# Tuning a minibinder against a 2Fe-2S domain protein

The target was a 2Fe-2S iron-sulfur cluster binding domain-containing protein from a Bdellovibrionales bacterium. Its binding site consisted mostly of loops, which offered both hydrophobic side chains and exposed backbone.

Target sequence: MRDKVWVGEATGEKQDCETLTAVINGEKTSIPYDGKSSVLEAFISKGVDAPYSCQSGSCMACLGKVTQGKVYMDELYILSEDNVKAGECLTCQSFPAAKEVVINYDEV

Starting minibinder, 66 residues: SYRRELERWLDSIAHLSDREFDRYMRRRLEAMLREGSAMARRFYRIMRRNFGNYKELWRRHKRALQ

Co-folded model of the target and the binder:
Amino acid sequence: MRDKVWVGEATGEKQDCETLTAVINGEKTSIPYDGKSSVLEAFISKGVDAPYSCQSGSCMACLGKVTQGKVYMDELYILSEDNVKAGECLTCQSFPAAKEVVINYDEV
Amino acid sequence: SYRRELERWLDSIAHLSDREFDRYMRRRLEAMLREGSAMARRFYRIMRRNFGNYKELWRRHKRALQ
Repeated sequence: MRDKVWVGEATGEKQDCETLTAVINGEKTSIPYDGKSSVLEAFISKGVDAPYSCQSGSCMACLGKVTQGKVYMDELYILSEDNVKAGECLTCQSFPAAKEVVINYDEV
Repeated sequence: SYRRELERWLDSIAHLSDREFDRYMRRRLEAMLREGSAMARRFYRIMRRNFGNYKELWRRHKRALQ
């Protein structure tokens, strides 16, 4: 019924995610995905030092760029369509939807 | 939740004028530069690049309260 906000690769059907990869300060870290967590929760649960916390106007602290695969969010929140076109998502509100998903936290 | 935290922040600054909002946000950006950590520099970049998102959301919130 209500449409999701899709970010990343425009083609292909939603797939169950197997692997999430974070790029932070030029370093790649890959984790197996648990099937239910948000992107940020998945990284934090595996000890990846991903940007965290919406403190007093830090409403974009978890921002990341999808460079492989795709994610979805329930709504845009503070993002604009320009952010979506640039591949940016709020990783705290995003769920992976491709077999392999890469989030670059540096290119935002 | 994300939405609740966002609304709480917007409520706290809904009384500002456009000029006061700009000054408030500028002071926050300056504080991040003074802190200088990698995380602060990242957040500075994000806030600066997305200032329009913050201001549009703030304006919309302010109008909804009137």

The binder's helix 1 lay against target Ser56, Cys59 and Tyr77, while helix 2 reached in with an arginine. Helix 3 ran from target Pro51, across Met60, Leu63 and Val108, to Ile78 and Asn83. All structures and binding outcomes here were predictions, with no experimental measurements behind them.

## 1. L6Y and R28Q

In the starting design, Leu6 rested on target Cys59, and Arg28 lay against target Gly57 and hydrogen-bonded to the Ser56 backbone. Our model estimated that the two substitutions greatly diminished binding.

Tyr6 met target Ser58 and bonded to its backbone, but Gln28 found no stable partner. The binder shifted, and its Tyr2 lost target Cys59 and Tyr77. The larger ring may have displaced helix 1, or losing the arginine may have let it slide. The starting design remained the running best.

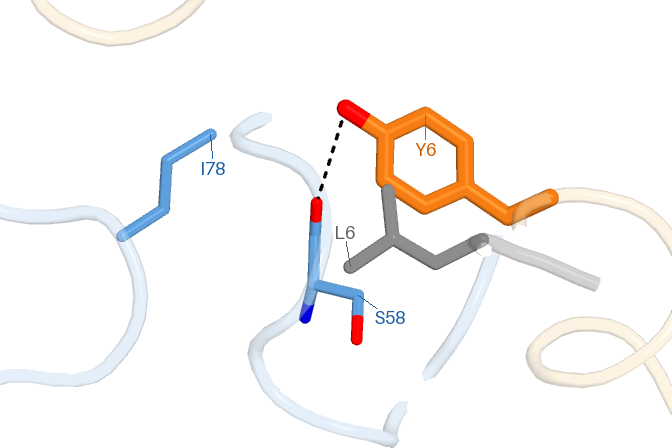
L6Y near target Ser58 and Ile78, with the old binder laid onto the new pose, the old side chain gray, the new one orange and target residues blue. Here and below, any dashes link polar atoms that lie close in one sampled model; the text counts only contacts that most of the models share.

## 2. R3K, A38K and F43N

Arg3 formed a salt bridge with target Glu75, Ala38 had no lasting contact, and Phe43 leaned on target Ser58 and Ala61. Together, the substitutions were a predicted gain for binding, and this variant became the running best.

Lys3 preserved the salt bridge, Lys38 grazed target Asn25, and Asn43 only just reached target Ala61. Binder Arg28 gained a hydrogen bond to target Ser58. A small polar residue may have suited that loop better than a phenyl ring, but no single substitution could be credited.

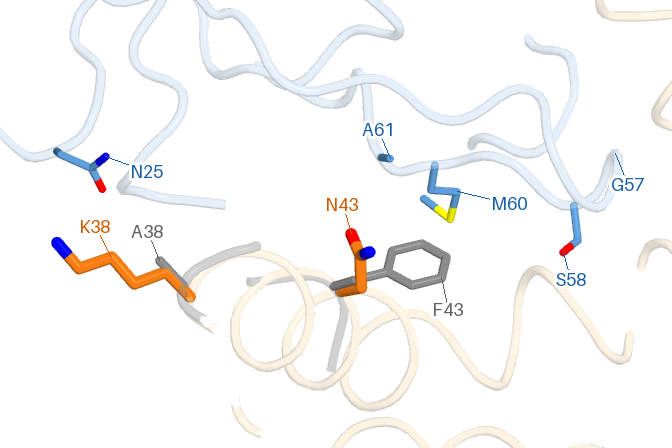
F43N and A38K with target Asn25, Ser58, Met60 and Ala61.

## 3. I46D and N53L

Ile46 sat among target Met60, Leu63 and Val108, while Asn53 hydrogen-bonded to target Asn83 and the Ile78 backbone. With both substitutions introduced, predicted affinity fell sharply.

The binder could no longer be placed reliably, so there were no new contacts to interpret. Burying aspartate in a hydrophobic patch was probably costly, and leucine's side chain could not replace asparagine's hydrogen bonds.

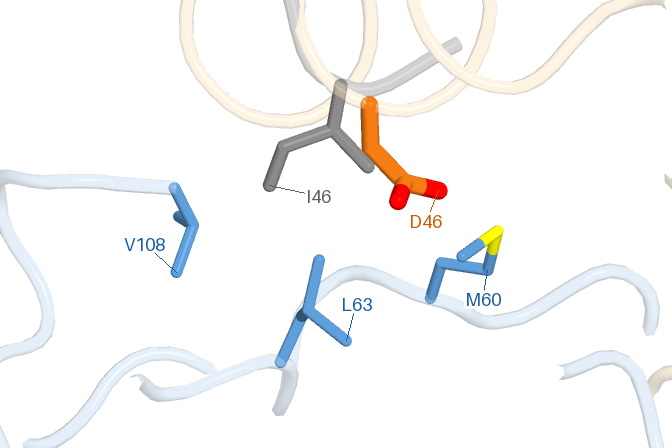
I46D laid onto the earlier design's pose, beside target Met60, Leu63 and Val108.

## 4. L6N, R42W and N53Q

Leu6 had no stable partner in the running best. Arg42 lay on target Pro51 and bonded to the target backbone at Ala61, Leu63 and Tyr105, while Asn53 bridged target Ile78 and Asn83. The computed verdict was a probable large impairment.

Asn6 touched target Cys59. Trp42 covered target Pro51, Tyr105 and Val108 but kept only the Ala61 bond. Gln53 met target Met60 and held Asn83 without Ile78. Despite a new salt bridge from binder Lys38 to target Asp49, the added contacts apparently could not repay the lost hydrogen bonds.

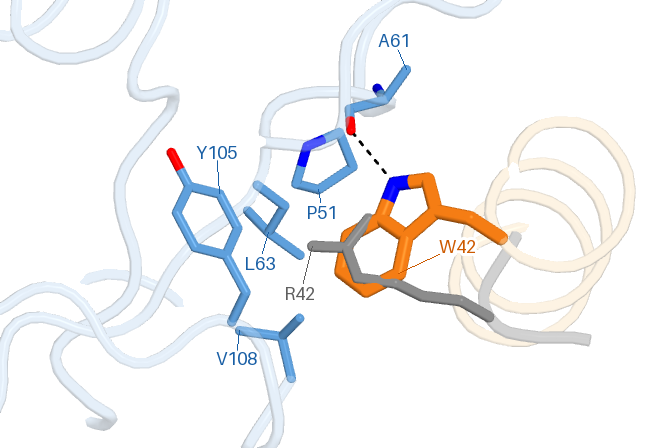
R42W among target Pro51, Ala61, Leu63, Tyr105 and Val108.

## 5. R49K, N50D and N53K

Arg49 bonded to the backbone of target Val108, Asn50 touched target Met60 and bonded to Asn83, and Asn53 linked target Ile78 and Asn83. Set against the running best, this variant's modelled binding was far inferior.

Lys49 and Lys53 formed salt bridges with target Glu88 and Asp82, respectively, but the hydrogen bonds from both binder positions disappeared. Asp50 kept its predecessor's contacts while bringing a negative charge close to those same acids. Repulsion and lost bonds plausibly outweighed the new ion pairs.

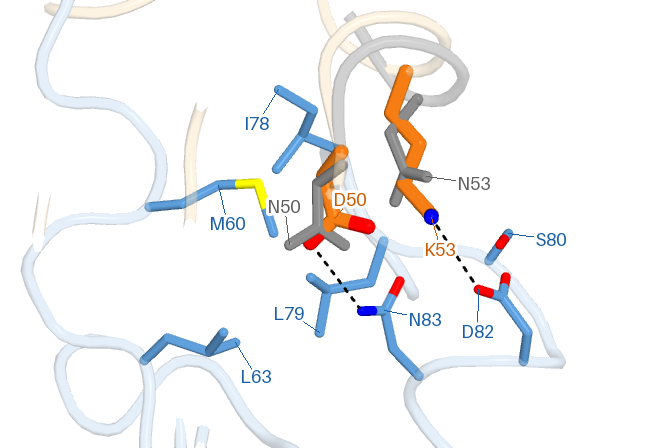
N53K and N50D with target Met60, Ile78, Asp82 and Asn83.

## 6. M39A, I46Y and L57Y

Met39 rested on target Pro51, Ile46 on the hydrophobic patch around target Met60, and Leu57 on target Ile78. Our model estimated that these substitutions weakened binding substantially.

Ala39 only brushed target Tyr52 and Ala61. Tyr46 still contacted the patch, Tyr57 reached target Tyr77 as well as Ile78, and helix 1 exchanged several contacts. The contacts alone did not explain so large a loss, although tyrosine may have been too bulky or polar for position 46.

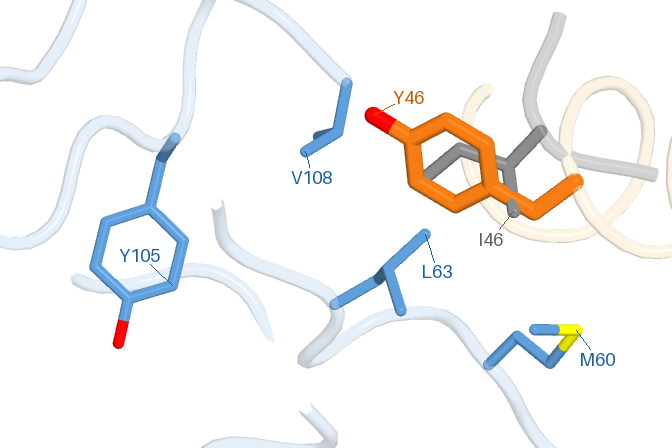
I46Y beside target Met60, Leu63, Tyr105 and Val108.

## 7. R49L and N53L

Arg49 held the backbone of target Val108, and Asn53 bonded to target Ile78 and Asn83. Replacing both with leucine was a predicted loss for binding.

Leu49 made no persistent contact, and Leu53 settled against target Ser80. Both positions had faced polar groups, so hydrocarbon side chains were probably a poor exchange for hydrogen-bond donors.

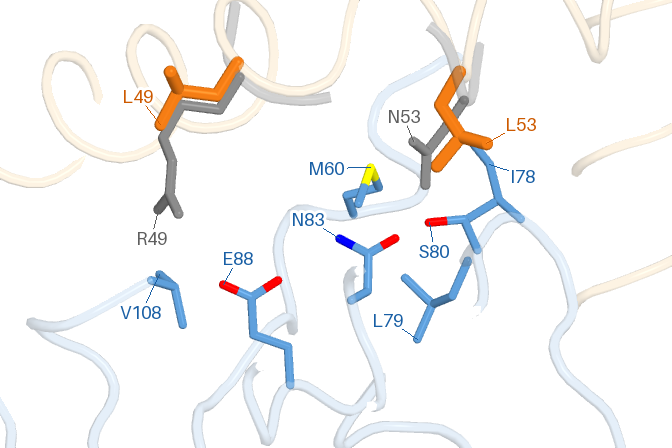
N53L and R49L with target Ile78, Ser80, Asn83 and Val108.

## 8. Y2I, W9F and R28E

Tyr2 nestled among target Cys59, Tyr77, Leu90, Cys92 and Gln93, bonding to the Cys59 backbone. Trp9 covered target Ser56 and Gly57, and Arg28 bonded to target Ser58. With these substitutions introduced, computed affinity dropped steeply.

Ile2 retained only target Cys59, Phe9 skimmed target Ser56, and Glu28 had no regular partner. Binder Lys3 also lost its salt bridge. Shrinking both aromatic residues likely loosened helix 1, though the charge reversal could have contributed.

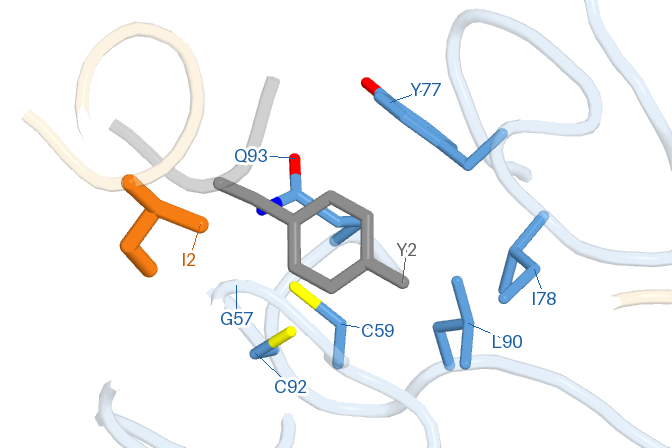
Y2I among target Cys59, Tyr77, Leu90, Cys92 and Gln93.

## 9. K38L, M39L and N53Y

Lys38 grazed target Asn25, Met39 lay on target Pro51, and Asn53 bonded to target Ile78 and Asn83. The prediction was a probable impairment.

Both leucines reproduced the old contacts. Tyr53 instead lay along target Leu79 and Ser80, bonding to the Leu79 backbone. That was the clearest change, suggesting that the new bond was no substitute for asparagine's bridge.

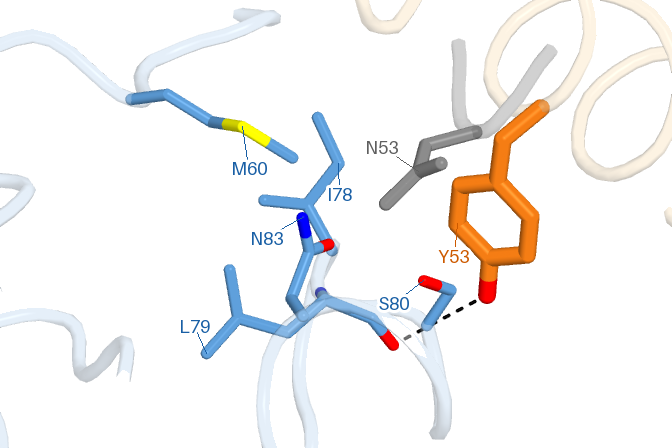
N53Y near target Ile78, Leu79, Ser80 and Asn83.

## 10. L6Q and Y54R

Leu6 lacked a consistent contact, whereas Tyr54 lay across target Met60 and Ile78. Compared with the running best, this variant was predicted to bind far less well.

Neither new residue engaged the target steadily, and binder Asn53 lost its hydrogen bonds despite being unchanged. The aromatic ring may therefore have both covered hydrophobic surface and held its neighbour in position.

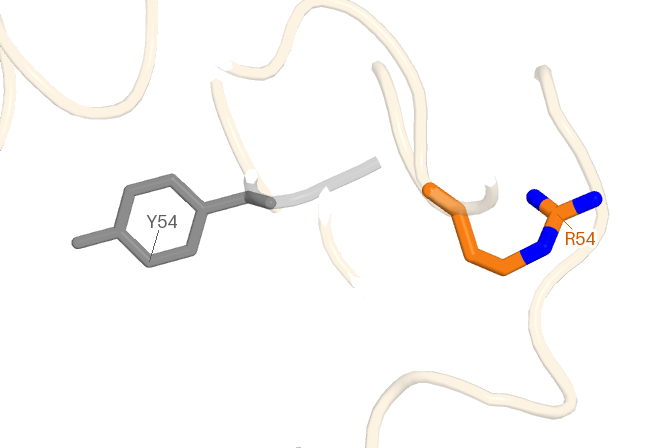
Y54R with the old binder laid onto the new pose and no target residues drawn.

## 11. L6F, I46L and Y54F

Leu6 was unengaged, Ile46 occupied the hydrophobic patch, and Tyr54 spanned target Met60 and Ile78. Our model estimated that these substitutions diminished binding.

Phe6 reached target Gly57, Ser58, Tyr77 and Ile78. Leu46 kept the patch, but Phe54 lost target Met60. The binder shifted, and its Tyr2 left target Cys59 and Tyr77 while gaining Ser56. The similar shift in the first variant suggested that a ring at position 6 was accommodated at Tyr2's expense.

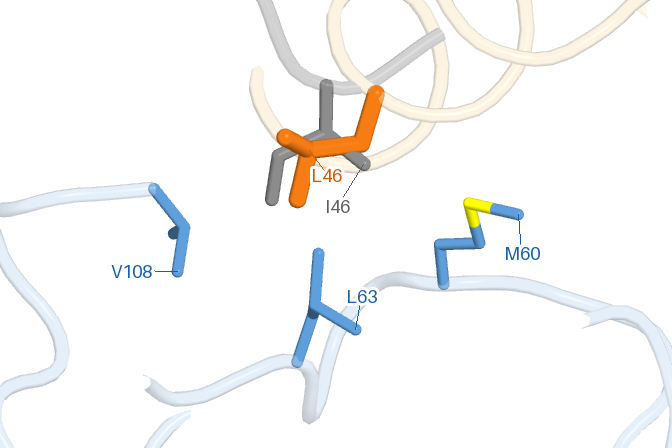
I46L against target Met60, Leu63 and Val108.

## 12. L6I and N53V

Leu6 had no firm contact, and Asn53 joined target Asn83 to the Ile78 backbone. This pair of substitutions was a computed loss for binding.

Ile6 touched target Cys59, and Val53 touched target Met60. Valine's side chain could not hydrogen-bond, and the added nonpolar contact seemed insufficient compensation. Both new residues were also beta-branched, a shape that can destabilize helices.

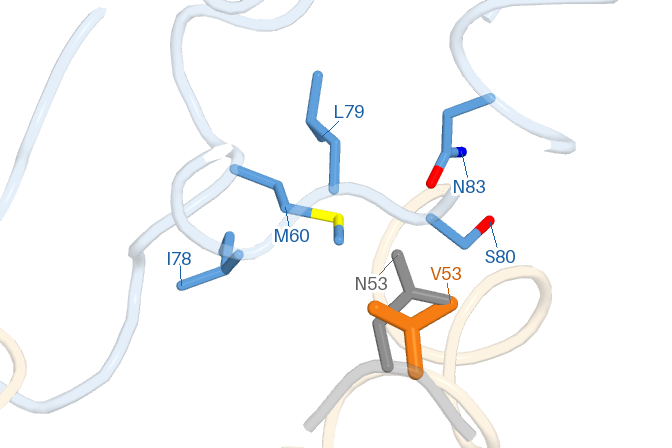
N53V with target Met60, Ile78 and Asn83.

## 13. K3S, E5R and N53Y

Lys3 paired with target Glu75, Glu5 had no stable partner, and Asn53 bonded to target Ile78 and Asn83. With the three substitutions in place, expected affinity fell a long way.

No dependable bound arrangement emerged. Serine could not maintain a salt bridge, and tyrosine had already failed to reproduce Asn53's bonds, so helices 1 and 3 may have been loosened together. The part played by Arg5 was unclear.

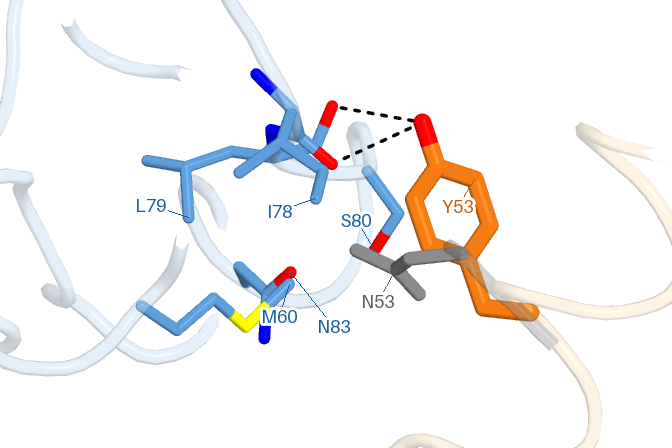
N53Y alongside target Met60, Ile78, Leu79, Ser80 and Asn83.

## 14. M39E and L57A

Met39 contacted target Pro51, and Leu57 contacted target Ile78. The modelled verdict was a probable improvement, and both substitutions were carried into the running best.

Glu39 made no lasting contact, while the smaller Ala57 still reached target Ile78. Binder Arg28 lost its bond to target Ser58. These contacts did not account for the gain. Glutamate may have suited an exposed position, or alanine may have fitted more comfortably, but neither was tested alone.

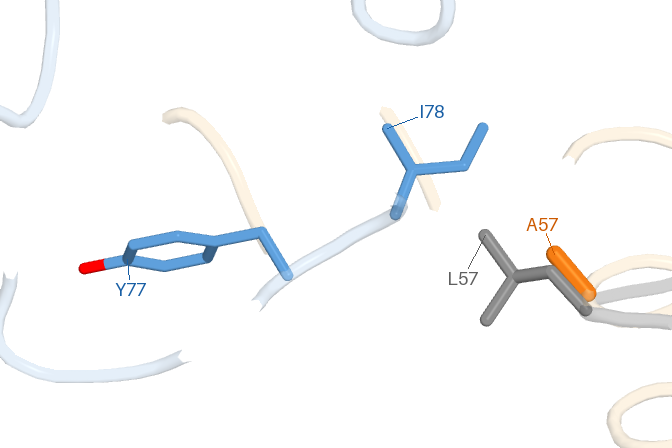
L57A beside target Tyr77 and Ile78.

## 15. Y2Q and N53S

In the new running best, Tyr2 sat against target Tyr77, Leu90, Cys92 and Gln93, and Asn53 still bridged target Ile78 and Asn83. Set against that design, the variant had inferior predicted binding.

Gln2 found no steady partner, although binder Glu5 and Leu6 picked up contacts. Ser53 bonded to target Ser80 and Asn83 but not to Ile78. Losing the ring's broad contact, the backbone bond, or both was the likely cause.

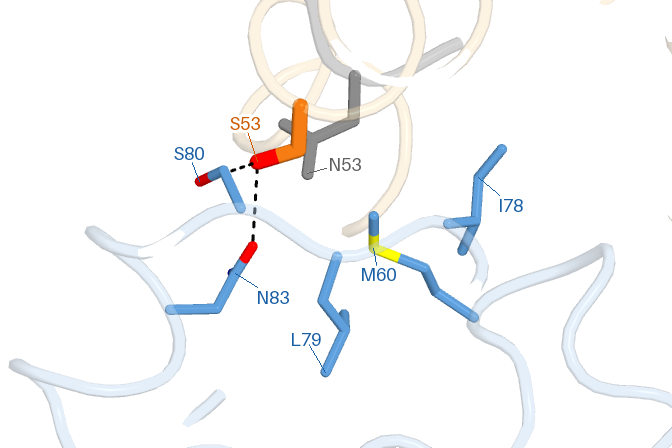
N53S near target Ile78, Ser80 and Asn83.

## 16. I46D and R49E

Ile46 lay among target Met60, Leu63 and Val108, and Arg49 bonded to that valine's backbone. Our model estimated that the two acidic substitutions severely diminished binding.

As with the earlier I46D variant, no trustworthy pose was obtained. Aspartate was presumably ill suited to the hydrophobic patch, while Glu49 may have been repelled by target Glu88 and the end of the target chain at Val108.

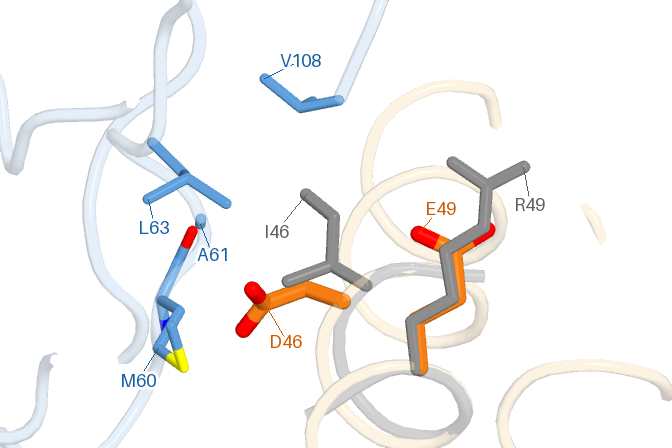
I46D and R49E laid onto the earlier design's pose, with target Met60, Ala61, Leu63 and Val108.

## 17. Y2W, R42E and I46V

Tyr2 occupied the surface around target Tyr77 and Leu90, Arg42 bonded to the target backbone at Ala61, Leu63 and Tyr105, and Ile46 covered the hydrophobic patch. The combination was a large predicted loss for binding.

Trp2 kept tyrosine's partners and added target Cys59 and Ile78. Glu42, however, disengaged, and the shorter Val46 missed target Val108. Glutamate could not donate hydrogen bonds to backbone carbonyls as arginine could, so losses on helix 3 probably masked any benefit from tryptophan.

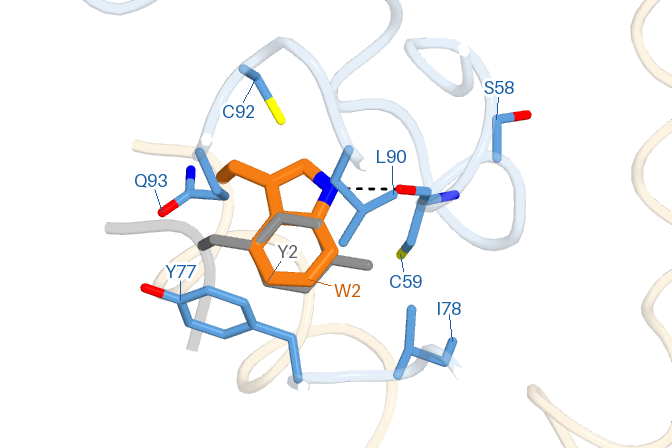
Y2W among target Cys59, Tyr77, Ile78, Leu90, Cys92 and Gln93.

## 18. E5N, R45N and A57G

Glu5 had no regular contact, Arg45 bonded to the target backbone at Asp106 and Val108, and Ala57 touched target Ile78. With these substitutions introduced, predicted affinity fell.

Asn5 and Gly57 only brushed target Gly57 and Ile78, respectively, and Asn45 had no stable contact. Asparagine was probably too short to replace arginine, while glycine removed a contacting methyl group and may have made the helix more flexible.

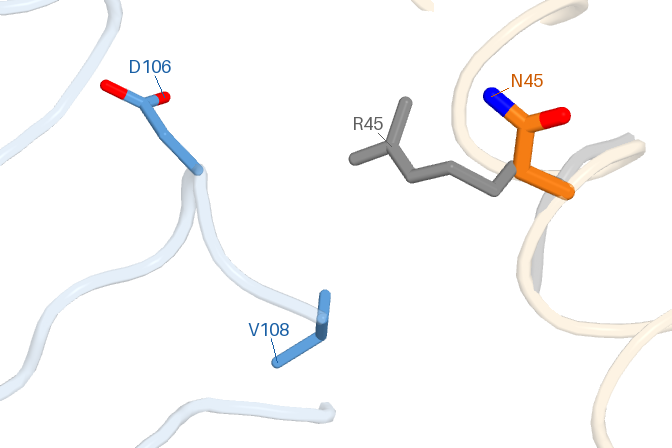
R45N with target Asp106 and Val108.

## 19. L6Y, R42W and I46F

Leu6 now rested on target Ile78, Arg42 held target Pro51 and nearby backbone, and Ile46 met target Met60, Leu63 and Val108. The prediction was a probable impairment, and a large one.

The binder could not be positioned with confidence. Three added rings may have crowded the interface, and tryptophan had previously preserved only part of Arg42's bonding.

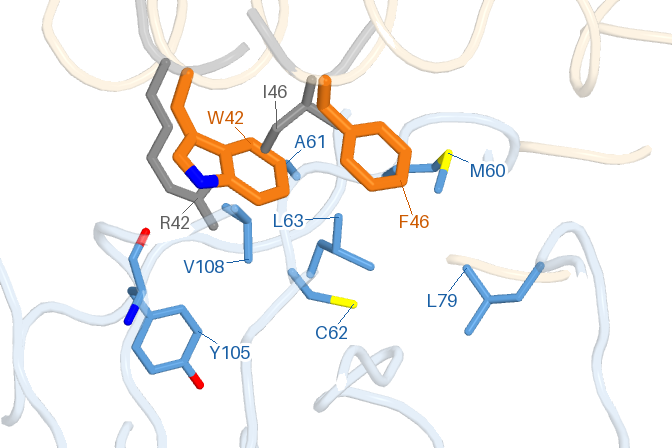
R42W and I46F laid onto the earlier design's pose, with target Met60, Ala61, Leu63, Tyr105 and Val108.

## The overall best and what the target favored

The overall best was variant 14, which carried R3K, A38K and F43N together with M39E and L57A. It was predicted to bind far better than the starting design, and its interface was modelled with confidence.

Final sequence: SYKRELERWLDSIAHLSDREFDRYMRRRLEAMLREGSKEARRNYRIMRRNFGNYKEAWRRHKRALQ

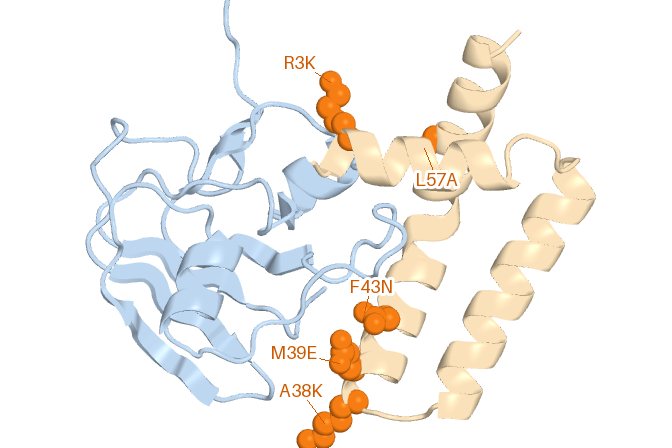
The final complex, with the target pale blue, the binder pale orange and side chains that differ from the start as orange spheres.

Because substitutions always came in groups, the preferences at individual positions remained inferences. On the binder's helix 3, the predictions favored isoleucine at 46 against target Met60, Leu63 and Val108, and tyrosine at 54 across target Met60 and Ile78. Around this hydrophobic centre they favored hydrogen-bond donors: long arginines at 42, 45 and 49 to reach the target backbone, and neutral asparagines at 50 and 53 for target Asn83, with Asn53 also holding the backbone of target Ile78.

On helix 1, they favored an aromatic residue at 2 near target Tyr77 and Leu90, a positive charge at 3 for target Glu75, leucine at 6, and tryptophan at 9 over target Ser56. The room for change lay mainly at binder positions 38, 39, 43 and 57, where polar or small residues accompanied the predicted gains.

The predictions argued against acids at binder positions 42, 46, 49 and 50, against aromatic rings at 6, 42 and 46, and against trading hydrogen bonds to the target's backbone for extra packing or new salt bridges.